# Mutating a minibinder against an SseB N-terminal domain-containing protein

The target was an SseB protein N-terminal domain-containing protein from a marine sediment metagenome.

Target sequence: MFSDAPELSKEDKINILSGFLPDPKHLLTITPATGFYAKFKDKQEKEVYIPLVAWAFLKNGDMYPLLYKHDNRSHFIAFAIDGFMAIVHVDDLPDEEEEEEYKTK

Starting binder sequence: SEEPHRELSKKTFEKMNGSKDPEVKKHLMEGFKMLLKGSERSARLFYNYMEEFAKEKGDKEVLKFLEEIKKEFFN

Every structure and outcome described here was predicted by computation, and none was measured.

## 1. His5Phe/Met34Ile/Arg41Lys

The binder mutant His5Phe/Met34Ile/Arg41Lys showed a large loss of predicted affinity against the template, initially the starting design. No reliable complex emerged. In the template, His5 had rested on target Phe36 and His89, Met34 on target Trp55, Pro65 and Ile87, and Arg41 had formed salt bridges with target Asp91 and Asp92. Branched isoleucine and shorter lysine may have fitted poorly, but their effects could not be separated.

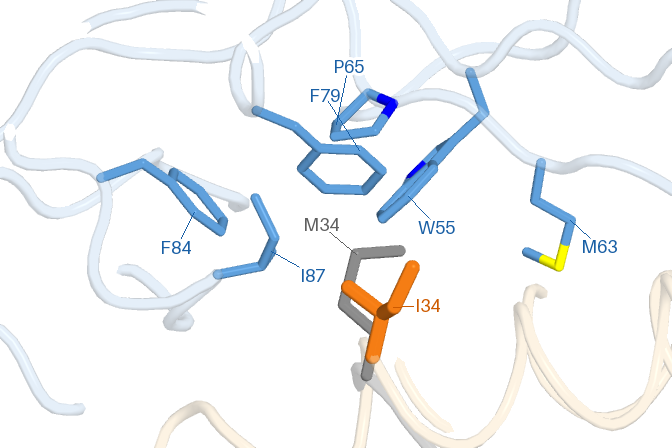
Met34Ile beside target Trp55, Pro65 and Ile87, with the old side chain gray, the new one orange and target residues blue. In every panel, a dashed line is a polar contact in that particular model; the text counts only contacts that most of the models share.

## 2. Met34Arg/Phe46Tyr

Grafting Met34Arg/Phe46Tyr onto the template greatly loosened its predicted grip. The mutant could not be placed with confidence. Arginine brought a charge to the nonpolar site of binder Met34, plausibly a costly burial, while tyrosine added a hydroxyl to the ring that had met target Phe36.

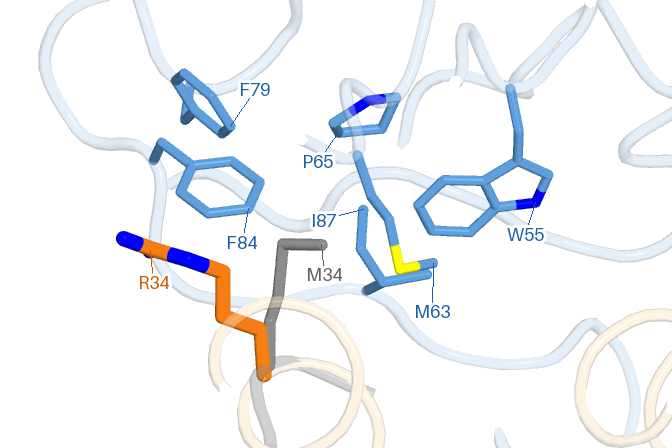
Met34Arg, laid onto the template's pose, near target Trp55, Pro65 and Ile87.

## 3. Lys15Gln/Val24Ala

Predicted binding with Lys15Gln/Val24Ala improved, and this mutant became the template. Gln15 in the first helix kept lysine's contact with target Phe57 but not with target Leu28. Ala24 in the second helix touched target Asn60, as valine had. Elsewhere, binder Thr12 reached target Met63 and binder Met34 reached target Phe79. Removing a charge beside an aromatic ring may have helped, though neither mutation was tested alone.

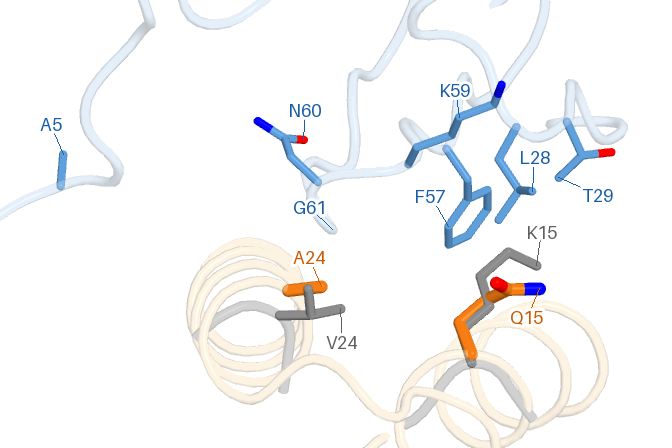
Val24Ala and Lys15Gln near target Leu28, Phe57 and Asn60.

## 4. Leu8Met/Ala24Gln/Arg41Leu

Against the target, Leu8Met/Ala24Gln/Arg41Leu was predicted to perform far worse than the template. Its binding geometry was left unresolved. Binder Leu8 had lain against target Phe36 and Trp55, and Ala24 against target Asn60. Leucine at 41, in the third helix, could not reproduce arginine's hydrogen bond to target His89 or its salt bridges to Asp91 and Asp92, a likely contributor to the loss.

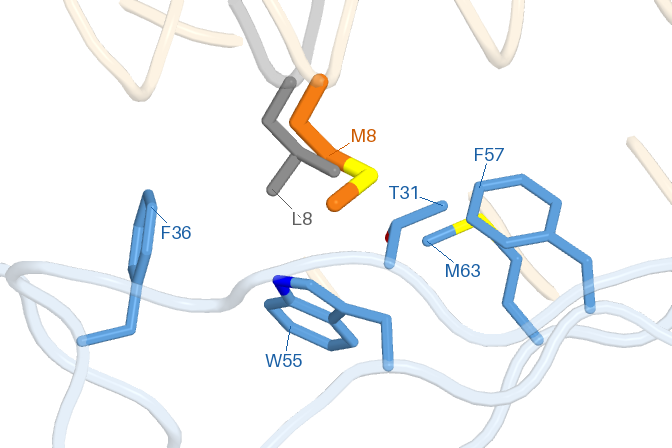
Leu8Met near target Phe36 and Trp55.

## 5. Pro4Thr/Gln15Leu/His27Arg

The Pro4Thr/Gln15Leu/His27Arg mutant gained predicted affinity and became the template. Thr4 exchanged proline's packing on target Phe36 for a hydrogen bond to target His89. Leu15 presented a nonpolar surface to both Leu28 and Phe57 of the target. Arg27 turned histidine's hydrogen bond with target Asp62 into a salt bridge while still bonding to the backbone of target Asn60. Each change suited its surroundings chemically, and any could have contributed.

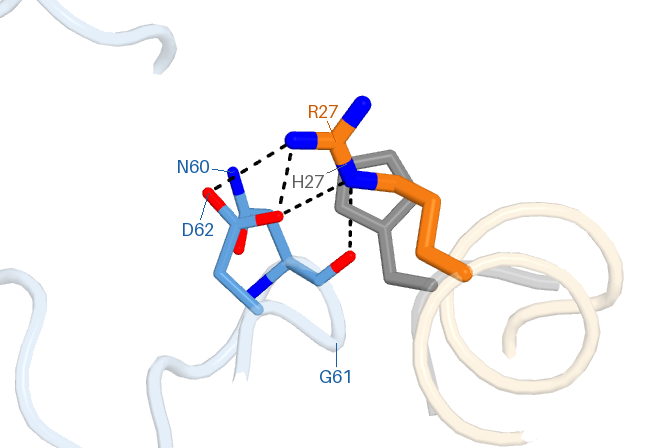
His27Arg beside target Asn60, Gly61 and Asp62.

## 6. Thr4Pro/Leu8Ile/Glu30Phe

Adding Thr4Pro/Leu8Ile/Glu30Phe weakened the template's modelled hold. Pro4 returned to target Phe36, giving up the bond to His89. Ile8 kept target Trp55 but shifted from Phe36 toward Phe57 and Met63, while binder Met34 lost target Trp55 and Met63. Position 30 made no lasting contact in either form, so phenylalanine there may simply have exposed a hydrophobic ring to water.

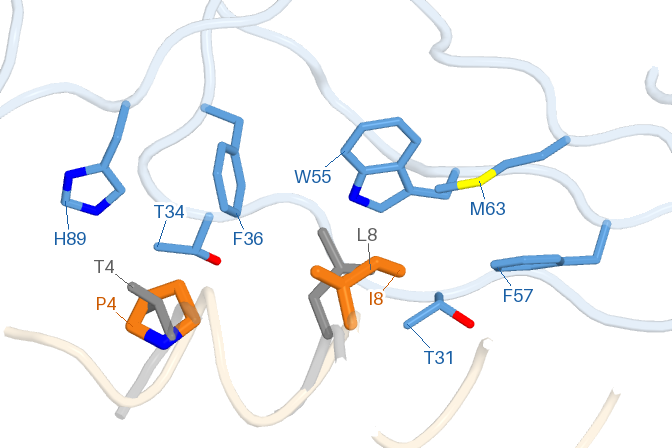
Leu8Ile and Thr4Pro near target Phe36, Trp55, Phe57, Met63 and His89.

## 7. Thr4Pro/Thr12Ile/Ala24Val

Predicted binding with Thr4Pro/Thr12Ile/Ala24Val held about level, and the template was retained. Ile12 settled against target Phe57 and Met63, which threonine had only grazed. Val24, like alanine, met target Asn60. The added packing may have been offset by the loss of hydrogen bonds from binder position 4 to target His89 and from binder Arg27 to the Asn60 backbone.

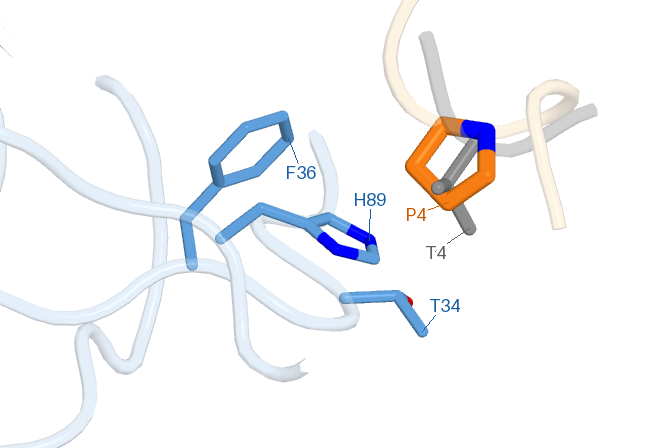
Thr4Pro near target Thr34, Phe36 and His89.

## 8. Thr4Pro/Thr12Ile

The Thr4Pro/Thr12Ile mutant performed on par with the template in the prediction and was not adopted. Ile12 again covered target Phe57 and Met63, and Pro4 touched target Phe36 and His89 without a hydrogen bond. Since this mutant differed from the previous one only at position 24, alanine and valine appeared roughly interchangeable there.

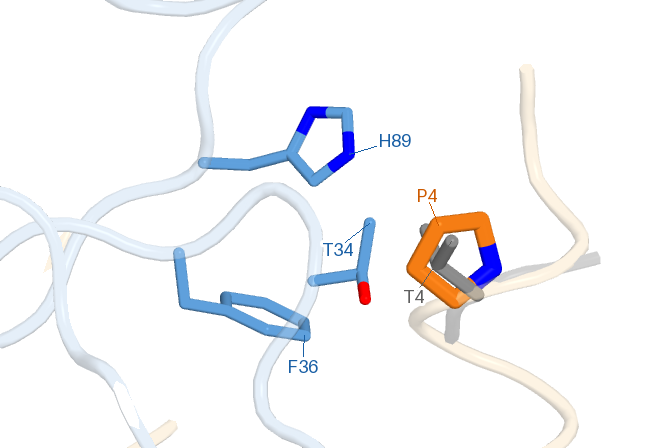
Thr4Pro beside target Phe36 and His89.

## 9. Met34Ser/Ser42Thr/Asn48Asp

Met34Ser/Ser42Thr/Asn48Asp brought a loss of predicted affinity. Binder Met34 had spanned target Trp55, Met63, Pro65, Phe79 and Ile87, and the small, polar serine held none of them steadily. Thr42 formed a hydrogen bond to target Asp92, which serine had only brushed, and position 48 stayed clear of the target. Vacating the hydrophobic site was the most plausible cause.

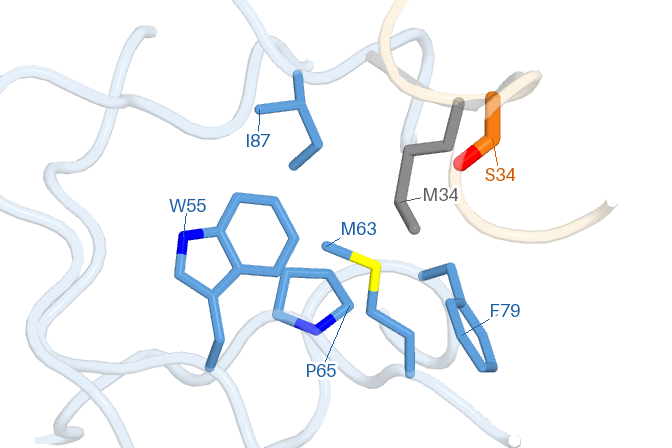
Met34Ser facing target Trp55, Met63, Pro65, Phe79 and Ile87.

## 10. Thr4Pro/Ala24Val

Grafting Thr4Pro/Ala24Val onto the template left its predicted grip about unchanged, so the template stood. Pro4 again traded the bond to target His89 for packing on Phe36, and Val24 reached only target Asn60. The resemblance to mutant 7 suggested that Ile12 had added little in that setting, despite its closer packing.

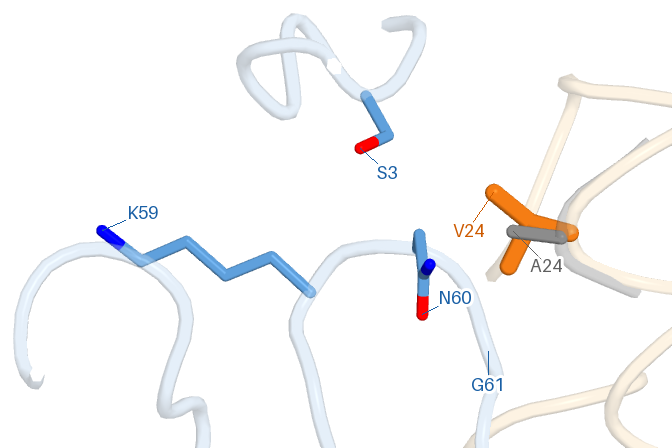
Ala24Val near target Lys59, Asn60 and Gly61.

## 11. Leu8Ile/Thr12Ile/Ala24Tyr

Modelled binding improved with Leu8Ile/Thr12Ile/Ala24Tyr, which became the template. Where alanine had touched only target Asn60, the Tyr24 ring extended across Lys59, Asn60 and Gly61. Ile8 added target Met63 to leucine's partners, Phe36 and Trp55, and Ile12 engaged target Phe57 and Met63. Binder Asp21 also gained a hydrogen bond to target Ser3. Both isoleucines had appeared in mutants that brought no gain, which pointed to tyrosine or to the combination.

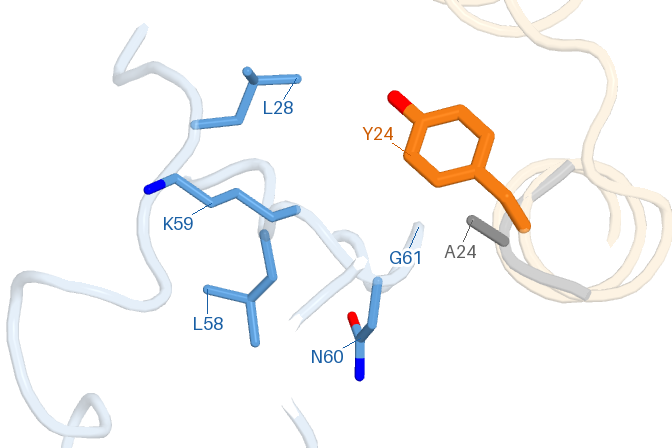
Ala24Tyr beside target Lys59, Asn60 and Gly61.

## 12. Ile8Val/Leu35Tyr

Against the target, Ile8Val/Leu35Tyr was computed to fare far worse than the template. The shorter Val8 kept target Phe36 but lost Trp55 and Met63. Tyr35 retained leucine's contact with target Trp55 and added Met63, which binder Met34 no longer touched. Underfilling one spot while crowding another may have disturbed the hydrophobic center of the interface.

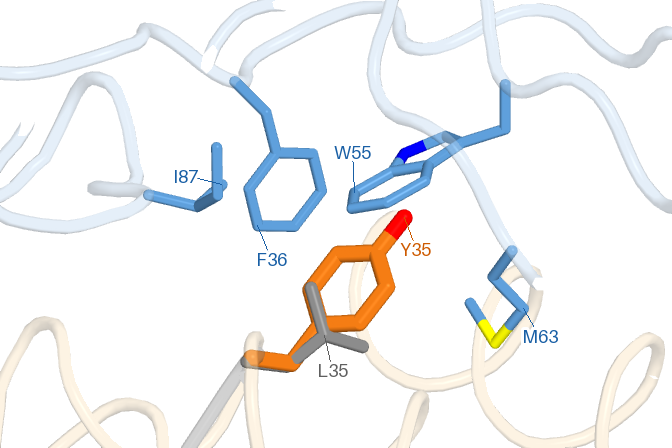
Leu35Tyr near target Trp55 and Met63.

## 13. Leu35Ala/Ser39Asn

The Leu35Ala/Ser39Asn mutant suffered a large drop in predicted affinity. No dependable docked structure was obtained. Alanine removed most of the side chain that had rested on target Trp55, and asparagine altered the length of the loop side chain that had hydrogen-bonded to target Asp92. Either could have undermined the fit.

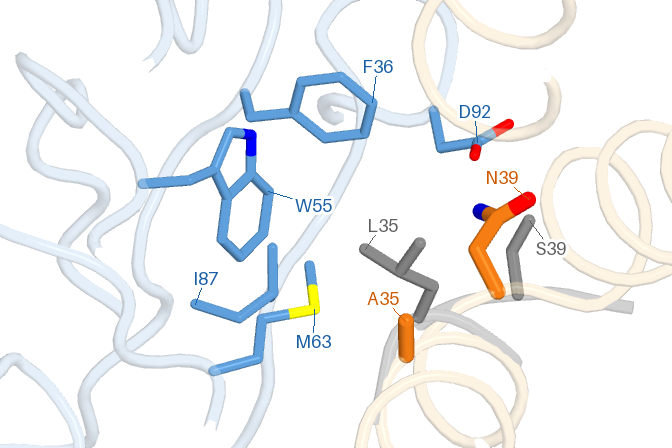
Leu35Ala and Ser39Asn, laid onto the template's pose, near target Trp55 and Asp92.

## 14. Ile8Tyr/Lys20Tyr

Introducing Ile8Tyr/Lys20Tyr sharply weakened the template's predicted hold. The mutant's position on the target was uncertain. Binder Lys20, in a loop, had only skimmed target Met1, whereas Ile8 had nestled among target Phe36, Trp55 and Met63. A ring too bulky for that space was therefore the likelier explanation.

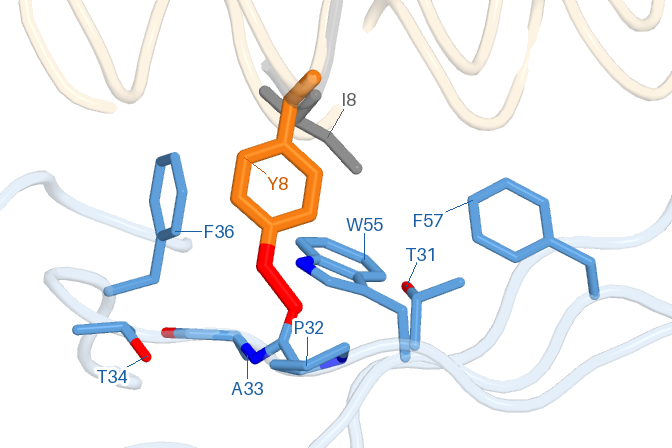
Ile8Tyr near target Thr31, Phe36, Trp55 and Phe57.

## 15. His5Phe/Ile12Leu/Tyr24Ile

Predicted binding with His5Phe/Ile12Leu/Tyr24Ile worsened. Phe5 kept histidine's contact with target His89 and added Phe36, and Leu12 preserved the packing on target Phe57 and Met63. Ile24, however, touched only target Asn60, and the backbone hydrogen bond between binder Leu28 and target Gly61 disappeared. This was consistent with tyrosine steadying the binder against the target loop, without isolating its effect.

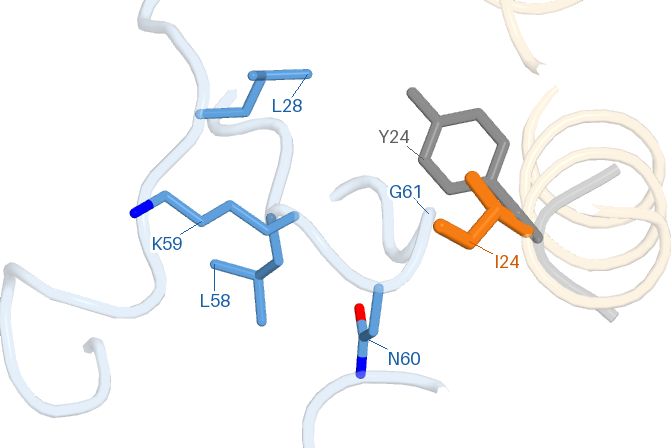
Tyr24Ile beside target Lys59, Asn60 and Gly61.

## 16. Leu15Met/Gly31Leu/Phe32Met

The Leu15Met/Gly31Leu/Phe32Met mutant was predicted to perform far worse than the template. It yielded no trustworthy complex. Binder Leu15 had leaned on target Phe57, while Gly31 and Phe32 had made only glancing contact with target Met63. Those contacts explained little, although leucine may have filled space that glycine left for close approach, and losing phenylalanine may have loosened the binder's own core.

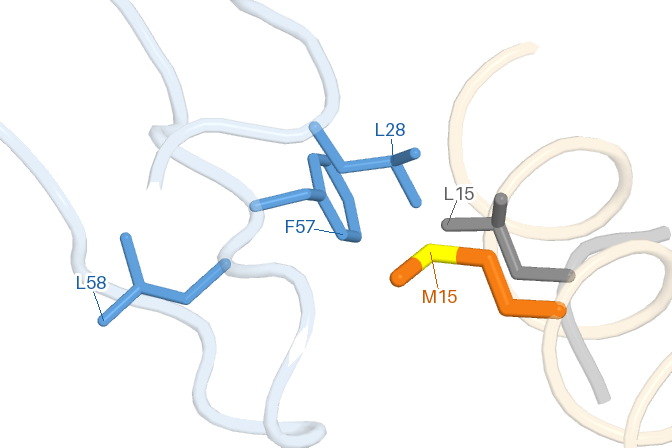
Leu15Met near target Leu28, Phe57 and Leu58.

## 17. Leu15Met/Leu28Val/Phe46Tyr

Leu15Met/Leu28Val/Phe46Tyr lowered predicted affinity. Met15 still met target Phe57, and Tyr46 still met target Phe36. Binder Val28 touched target Gly61 but lost leucine's backbone hydrogen bond to it and its packing on Phe57, making this the likeliest source of the decline. Because a complex survived with Met15 and Tyr46, the deeper failures of mutants 16 and 2 probably owed more to their other mutations.

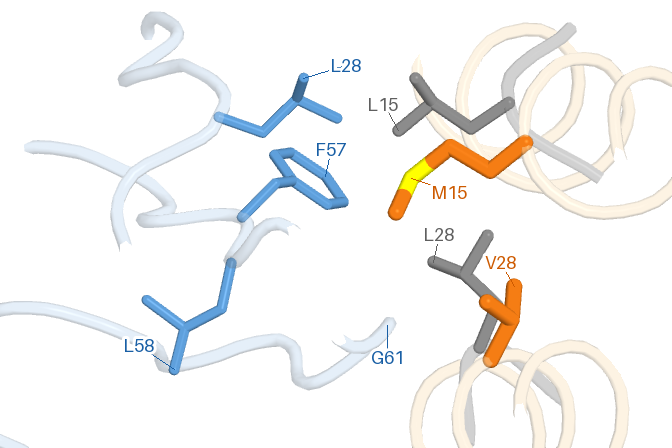
Leu15Met and Leu28Val near target Leu28, Phe57 and Gly61.

## What the target wanted from a binder

The best design was mutant 11, which had a confidently modelled interface and was predicted to bind far better than the starting design. It carried the net mutations Pro4Thr/Leu8Ile/Thr12Ile/Lys15Leu/Val24Tyr/His27Arg.

Final binder sequence: SEETHREISKKIFELMNGSKDPEYKKRLMEGFKMLLKGSERSARLFYNYMEEFAKEKGDKEVLKFLEEIKKEFFN

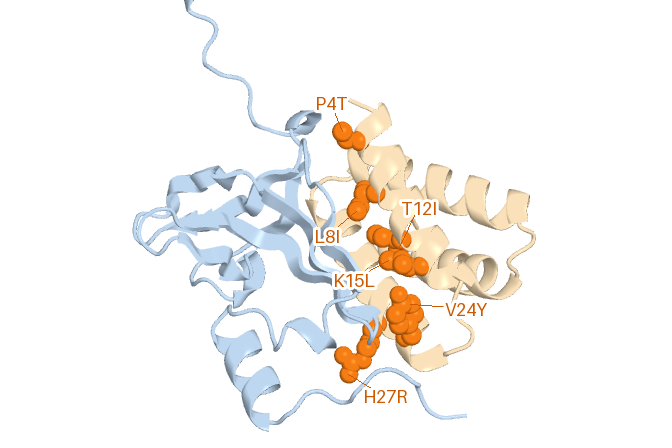
The final complex, with the target pale blue, the binder pale orange and side chains that differ from the start as orange spheres.

The predictions favored closely fitted nonpolar side chains over the target's hydrophobic surface. Binder position 8 suited isoleucine or leucine against target Phe36 and Trp55. Binder Ile12, Leu15 and Leu28 covered target Phe57, Leu35 rested on Trp55, and Phe46 on Phe36. Binder Met34 reached target Met63, Pro65, Phe79 and Ile87, and every mutant that replaced it fared worse.

Around this center, the predictions favored tyrosine at binder position 24 along target Lys59 to Gly61, an intact backbone bond from binder Leu28 to Gly61, and Arg27 opposite target Asp62. Target Asp92 was served by the charge of binder Arg41 and the hydroxyls of Ser39 and Ser42. Binder Thr4 bonded to target His89, although proline was tolerated.

The predictions disfavored mutants that placed a charged, small polar or branched residue at 34, markedly changed the size of 8 or 35, shortened 28, added bulk at 31 or replaced Arg41. Since mutations were always made in groups, these preferences remained inferences from combinations.